The target was the antitoxin Xre/MbcA/ParS-like toxin-binding domain-containing protein.

Target sequence: MTRPDPISTSPLAKQAFDIIQHLDKLVGPAEAQMWMLRGNELLGGDNPVAAIKDRRLPDVRKAVRAVAMEKGLFAEPFLPPSQRK

Starting minibinder: MSKALRRAYELAEAFFDIIMSDEARRNGLSEGEVYNNPEYRELARKEAREFFDKFLASLRRALARRRRRRAA

Predicted starting complex, target first:
Amino acid sequence: MTRPDPISTSPLAKQAFDIIQHLDKLVGPAEAQMWMLRGNELLGGDNPVAAIKDRRLPDVRKAVRAVAMEKGLFAEPFLPPSQRK
Amino acid sequence: MSKALRRAYELAEAFFDIIMSDEARRNGLSEGEVYNNPEYRELARKEAREFFDKFLASLRRALARRRRRRAA
């Protein structure tokens, strides 16, 4: 009946999945899940899940970029954060 | 550990809700109409389960490595 596509039937879910994977690489999966489920000041206090359901994806991407800047774009414990400045 | 697993379930449920919201908008239906339709629900559960399996595997791997290092 259907071809196996990982997340292909909902464009909004595909974008949500991409955001979560990006956060996972930045801060690890435990912190990524917490980030997605808690209130965020850059989103007016809404959690990112709620913001995605409201189609506020540019705002959510901006908030993720703030995380990346905070981690120096290299959120790995083995790399110094020096190469961005 | 149980908190991290609980949050993974919450995130999977959030993913399900995102899919259902998208289905409602794309089909011109209310959320109630979509949530009461078994075909939409089954599809969203399947996709949310695929997400959950992938995310949980990553989470368990990261937590196991952290636990193994602390035990050593």
């Amino acid at each position: 009946m259907t071809r196996p596509d990982p997340i292909s039937t909902s464009p909004l879910a595909k974008q949500a999945f991409d955001i979560i994977q990006h956060l996972d690489k930045l801060v690890g999966p435990a912190e990524a899940q917490m980030w997605m489920l808690r209130g965020n000041e850059l989103l007016g206090g809404d959690n990112p899940v709620a913001a995605i359901k409201d189609r506020r994806l540019p705002d959510v991407r901006k908030a993720v970029r703030a995380v990346a800047m905070e981690k120096g774009l290299f959120a790995e414990p083995f790399l110094p954060p020096s190469q961005r400045k | 550990m149980s908190k991290a697993l609980r949050r993974a379930y919450e995130l999977a449920e959030a993913f399900f809700d995102i899919i259902m919201s998208d289905e409602a908008r794309r089909n011109g239906l209310s959320e109630g109409e979509v949530y009461n339709n078994p075909e939409y629900r089954e599809l969203a559960r399947k996709e949310a389960r695929e997400f959950f399996d992938k995310f949980l595997a990553s989470l368990r791997r990261a937590l196991a490595r952290r636990r193994r290092r602390r035990a050593a």

All structures and binding outcomes described here were computed, not measured.

Carrying A4P, the binder was predicted to attach to the target more firmly. Ala4, near the start of the binder's first helix, made a backbone hydrogen bond to target Gln33, and Pro4 kept it, so the contacts did not explain the gain. Proline is often tolerated in the first turn of a helix, and its rigidity may have steadied this end. The change was carried forward.

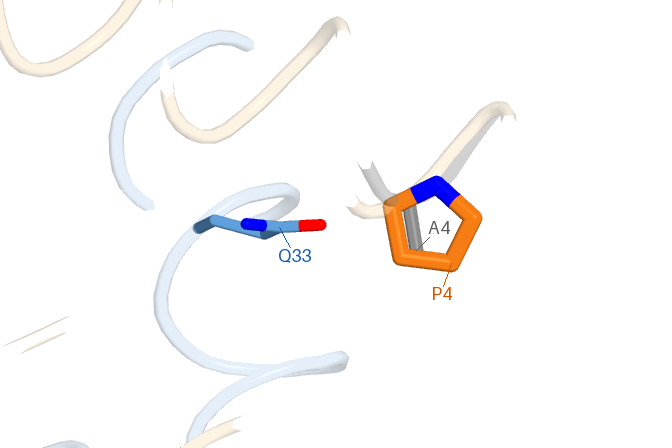
A4P beside target Gln33, with the old side chain in gray, the new one in orange and the target residue in blue. Each close-up shows one of several predicted models, with close polar atoms joined by dashes; a bond that most other predictions lack is treated as absent in the text.

Introduced into the binder, R26P gave a predicted affinity that was severely compromised. Arg26, late in the first helix, had hydrogen-bonded to the backbone of target Thr9 and rested against Pro11. Proline made no lasting contact, and binder Ser21 also lost a hydrogen bond to target Arg55. This far along a helix, proline's missing amide hydrogen may have disturbed the backbone as well.

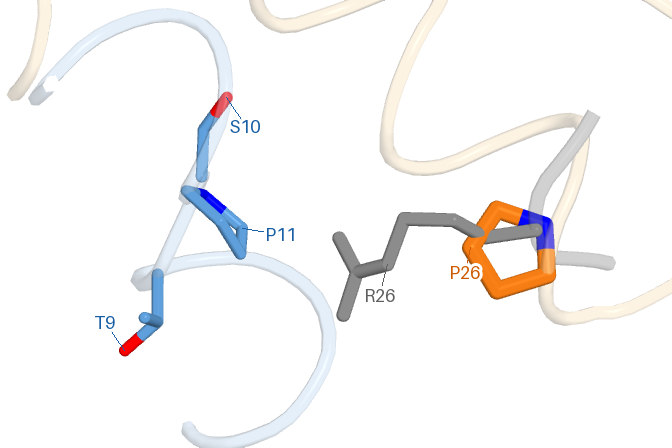
R26P with target Thr9, Ser10 and Pro11.

With A14M in place, the binder fell far short of the best design so far in predicted binding. Ala14, midway along the first helix, sat against target Val49. Methionine kept that contact and reached target Ile20 and Met36, while target Lys53 traded binder Ile18 for Asp17 and Ser21. The longer side chain probably crowded a space suited to a methyl group and shifted the neighboring packing.

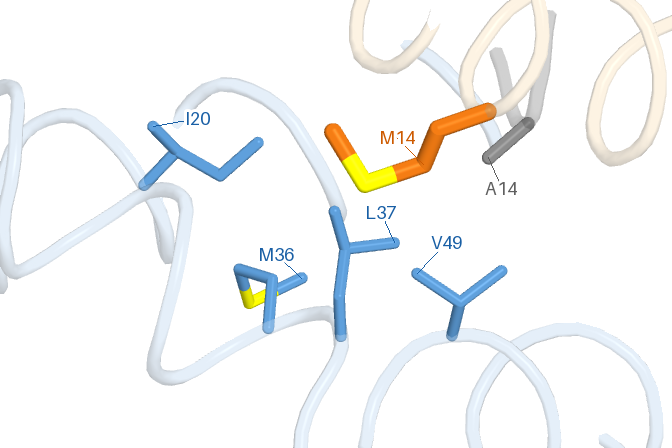
A14M with target Ile20, Met36, Leu37 and Val49.

It seemed from the prediction that F15T left affinity for the target lower. Phe15, in the binder's first helix, covered a nonpolar patch formed by target Ala13, Ala16 and Phe17, whereas threonine reached only Phe17. A short, partly polar side chain was probably unable to bury this surface as the ring had.

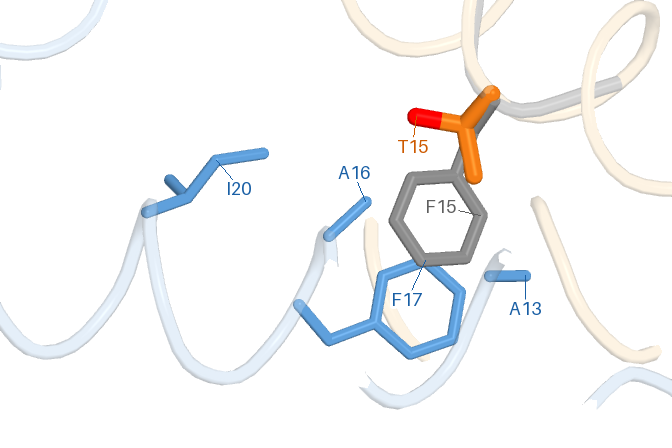
F15T with target Ala13, Ala16, Phe17 and Ile20.

Applied to the best design so far, R61K was computed to be roughly binding-neutral. Neither arginine nor lysine at this position in the binder's third helix held a lasting contact with the target, and the positive charge was preserved. The change was not kept.

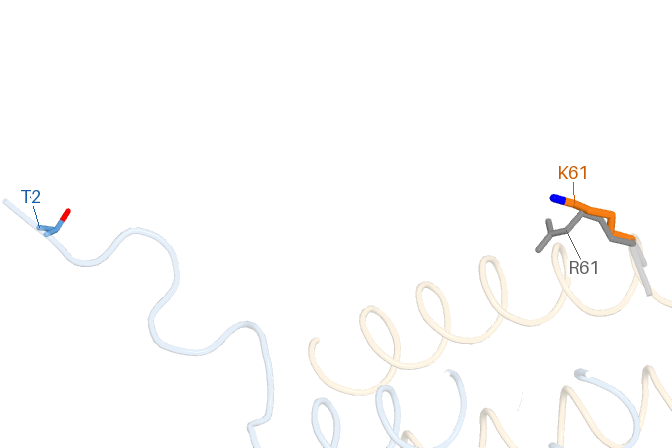
R61K with target Thr2.

I18L probably left the binder holding the target less tightly, according to the prediction. Ile18, in the first helix, lay against target Leu12, Ala13, Ile52 and Lys53. Leucine kept all but Lys53, and binder Ser21 lost its backbone hydrogen bond to target Arg55. The two side chains are alike in size and hydrophobicity, so the cost may have come from how the shifted branch fitted in this particular design. The mutant was set aside.

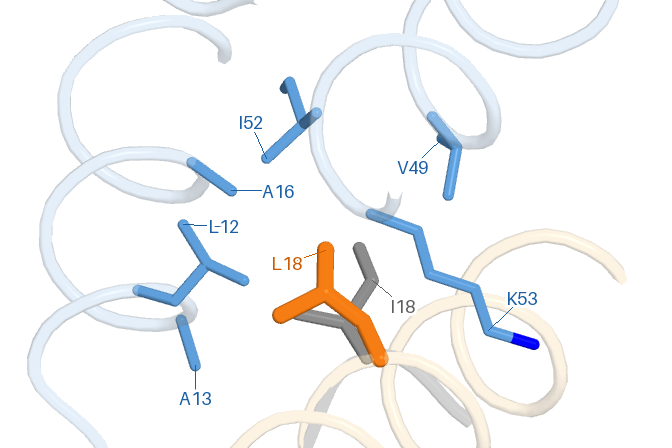
I18L with target Leu12, Ala13, Ile52 and Lys53.

Carrying E47L, the binder was expected to attach less firmly. Glu47, in the third helix, had lain against target Ser8 and hydrogen-bonded to both that residue and the backbone of Thr9. Leucine only grazed target Pro6, Ile7 and Thr9. This target loop offered polar groups that a hydrocarbon side chain cannot pair with, which likely accounted for the loss.

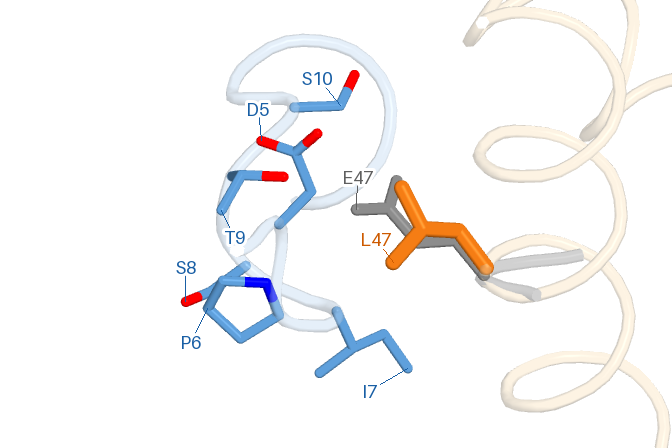
E47L with the target stretch from Asp5 to Ser10.

Introduced into the binder, F15H gave a reduced computed affinity. Histidine still met target Ala13 and Phe17, but lost the contact that binder Phe15 had made with Ala16. Taken with the threonine mutant, this suggested that the patch needed the full size and nonpolar face of phenylalanine, which a smaller, more polar ring could not supply.

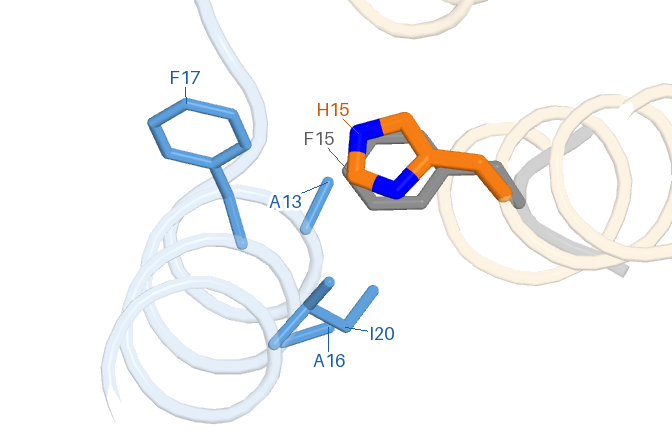
F15H with target Ala13, Ala16, Phe17 and Ile20.

With E47N in place, the binder was predicted to underperform the best design so far. Asparagine merely brushed target Pro6 and Thr9, and the hydrogen bonds from binder Glu47 to target Ser8 and Thr9 were gone. Polarity alone was apparently insufficient, and the loop seemed to need glutamate's reach, its charge or both.

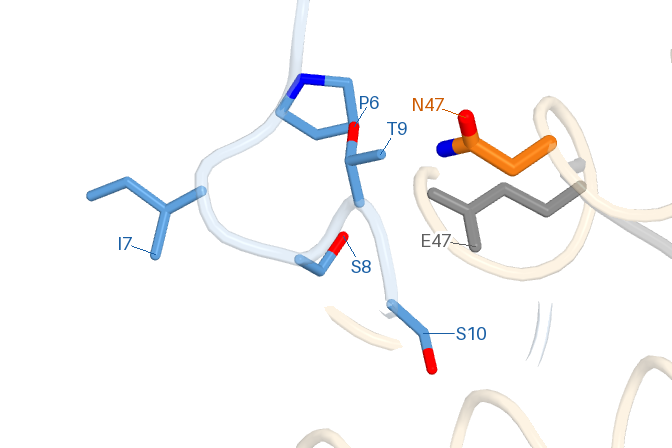
E47N with the target stretch from Pro6 to Ser10.

L11F appeared to leave modelled affinity much lower. Leu11, in the binder's first helix, nestled among target Ile20, Gln33, Met36 and Leu37. Phenylalanine gave up Gln33 and reached Val49 instead. The site remained hydrophobic, so shape was the likelier problem, with a broad, rigid ring fitting poorly where a branched side chain had sat.

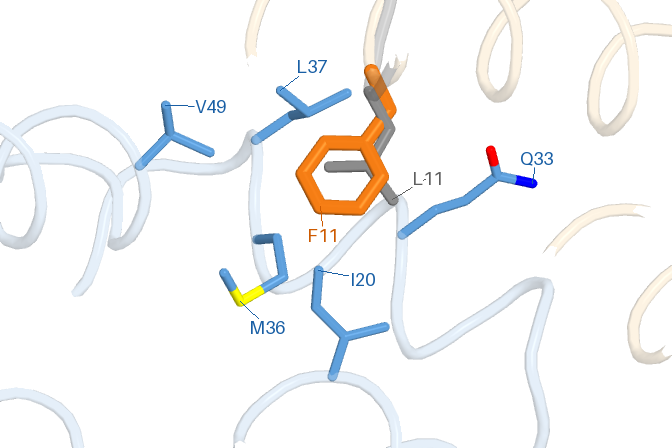
L11F with target Ile20, Gln33, Met36, Leu37 and Val49.

Applied to the best design so far, D17K disfavored predicted binding. Both aspartate and lysine at this first-helix position made only glancing contact with target Lys53, so direct packing explained little. Reversing the charge near that lysine may have turned a weak attraction into repulsion.

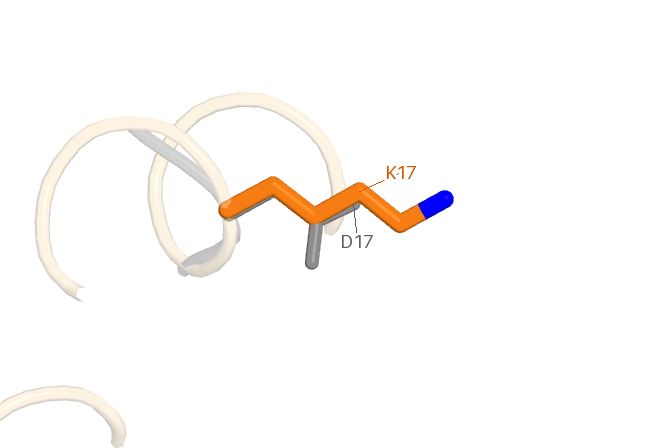
D17K, with the old binder laid onto the new pose and no target residue near enough to be drawn.

Judging by the prediction, F51Y probably left the binder gripping the target more tightly. Phe51, in the third helix, had touched target Phe17 and Ile20, while tyrosine lay against Phe17 and Ala13. Nearby, binder Glu47 gained a hydrogen bond to the backbone of target Ser10, and binder Lys54 settled against target Phe17. Binder Arg7 and Leu11 lost touch with target Leu37 and Gln33, respectively. Tyrosine may have suited the site by keeping an aromatic face for Phe17 while bringing a polar tip near the target loop. The change was carried forward alongside A4P.

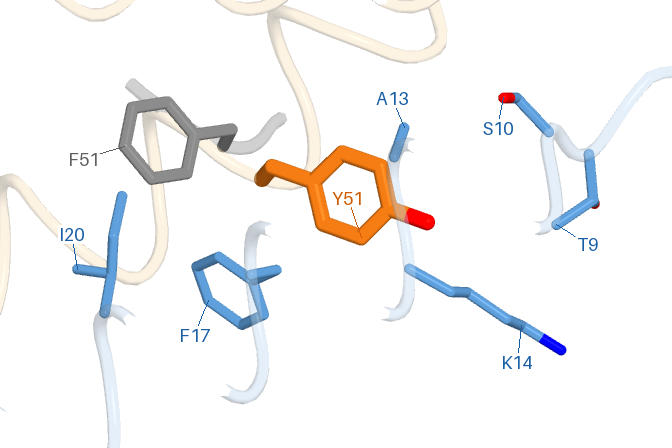
F51Y with target Ser10, Ala13, Phe17 and Ile20.

Carrying E10S, the binder was predicted to attach far less firmly. Glutamate and serine alike only skimmed target Leu37 from the first helix, and binder Leu11 and Ile18 even gained contacts with target Gln33 and Val49, respectively. The contacts therefore did not explain the drop. Serine's weaker preference for helices, or the loss of negative charge, may have contributed.

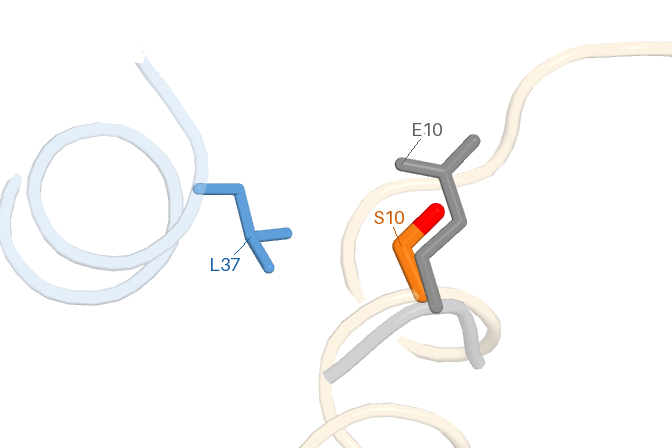
E10S with target Leu37.

Introduced into the binder, E47W sharply compromised the computed affinity. In the best design so far, Glu47 rested on target Thr9 and hydrogen-bonded to the backbone of Ser10. Tryptophan lay against target Ile7 instead, and binder Ile19 lost its contact with Ser10. As with leucine and asparagine, the likely cost was the missing hydrogen bonding to the loop, which added bulk did not replace.

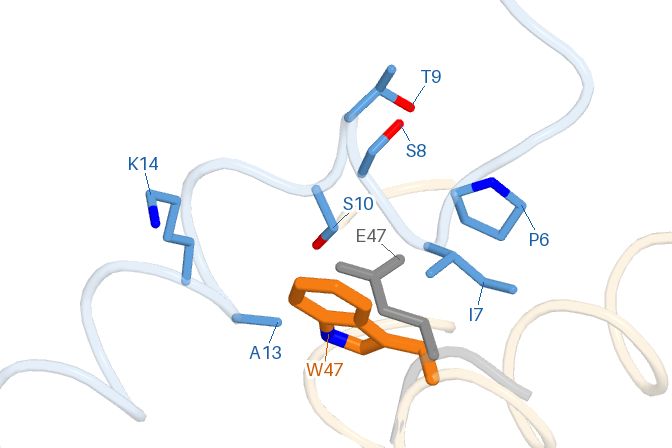
E47W with target Ile7, Ser8, Thr9 and Ser10.

With E23I in place, the binder roughly matched the best design so far in predicted binding. Neither side chain at this first-helix position engaged the target in a sustained way. Binder Leu11 regained contact with target Gln33 without evident benefit, and the change was not kept.

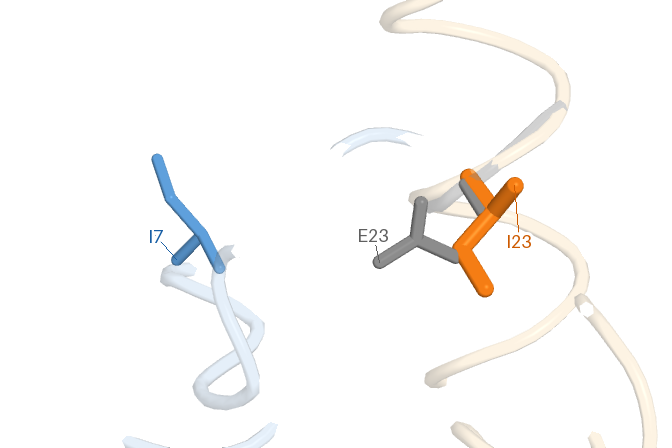
E23I with target Ile7.

It seemed that Y51T left predicted affinity far lower. Threonine still touched target Phe17, but it lost the contact that binder Tyr51 had made with Ala13, and binder Glu47 no longer hydrogen-bonded to the backbone of target Ser10. Both interactions had arrived with tyrosine, which supported the idea that its large ring filled this site and helped seat the neighboring glutamate.

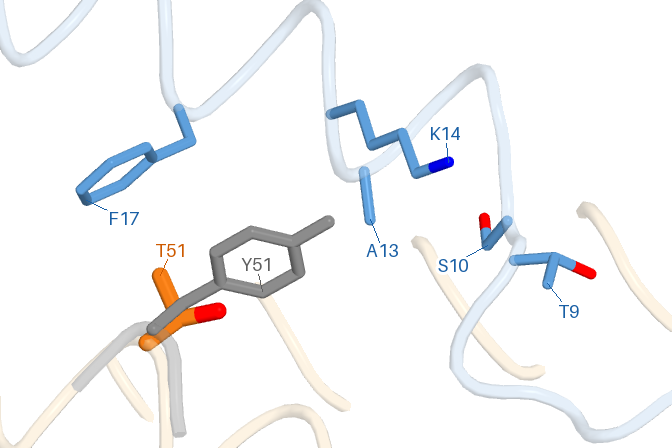
Y51T with target Thr9, Ser10, Ala13, Lys14 and Phe17.

Applied to the best design so far, which now contained Tyr51, I18L favored predicted binding. This time leucine retained all of isoleucine's partners, namely target Leu12, Ala13, Ile52 and Lys53. Elsewhere, binder Leu11 regained target Gln33, and binder Phe55 left target Pro29, met Phe17 and formed a backbone hydrogen bond with Gln33. Binder Arg7 lost contact with Gln33, and binder Ser58 lost its hydrogen bond to target Asp24. The same change had been unfavorable earlier, and F51Y was the only difference between the two backgrounds. Tyr51 may have adjusted the binder's seating enough for leucine to fit. The change was carried forward.

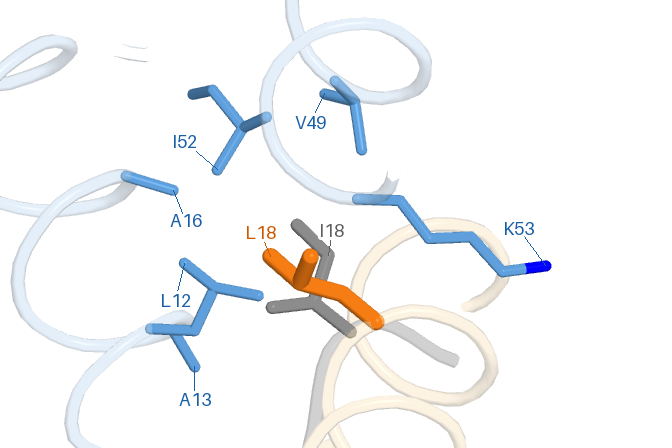
I18L with target Leu12, Ala13, Ala16, Val49, Ile52 and Lys53.

R7N probably left the binder holding the target much less tightly, as modelled. Arg7, early in the first helix, had lain along target Met34. Asparagine touched target Leu37 instead, and new contacts from binder Glu10 to Leu37 and from binder Asp22 to target Pro11 did not compensate. Arginine's long side chain likely provided a packing surface for Met34 that the short amide could not.

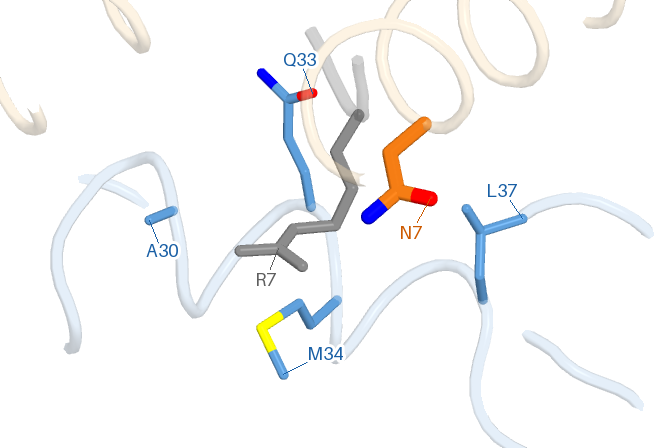
R7N with target Ala30, Gln33, Met34 and Leu37.

The best design overall carried A4P/I18L/F51Y. It was predicted to bind far better than the starting minibinder, and its interface was modelled with confidence.

Final sequence: MSKPLRRAYELAEAFFDLIMSDEARRNGLSEGEVYNNPEYRELARKEAREYFDKFLASLRRALARRRRRRAA

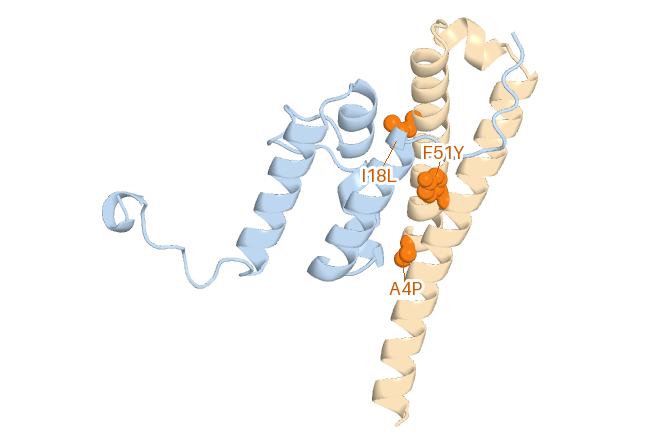
The whole final complex, with the target in pale blue, the binder in pale orange and the side chains of A4P/I18L/F51Y as orange spheres.

The predictions favored a closely fitted nonpolar face on the binder's first helix. It had leucine at 11 against target Ile20 and Leu37, a small alanine at 14 against target Val49, and phenylalanine at 15 across target Ala13, Ala16, Phe17 and Ile20. On the third helix, tyrosine at 51 did better than phenylalanine and far better than threonine. Leucine at 18 was preferred to isoleucine only with Tyr51 present, so a rejected conservative change may deserve another test once the interface has shifted.

Around that core, the predictions favored binder proline at 4, a long arginine at 7 for target Met34, and glutamate at 47 to hydrogen-bond with the target's Ser8 to Ser10 loop. They also favored keeping binder Glu10 and Asp17, despite their slight contacts. Binder Asp22 hydrogen-bonded to target Ser10 and the Leu12 backbone and formed a salt bridge with Arg55, but it was never varied, while binder positions 23 and 61 tolerated the changes tried. The predictions disfavored extra bulk at 11 or 14, smaller polar side chains at 7, 15 or 51, every replacement tried for Glu47, and proline at 26, late in the first helix.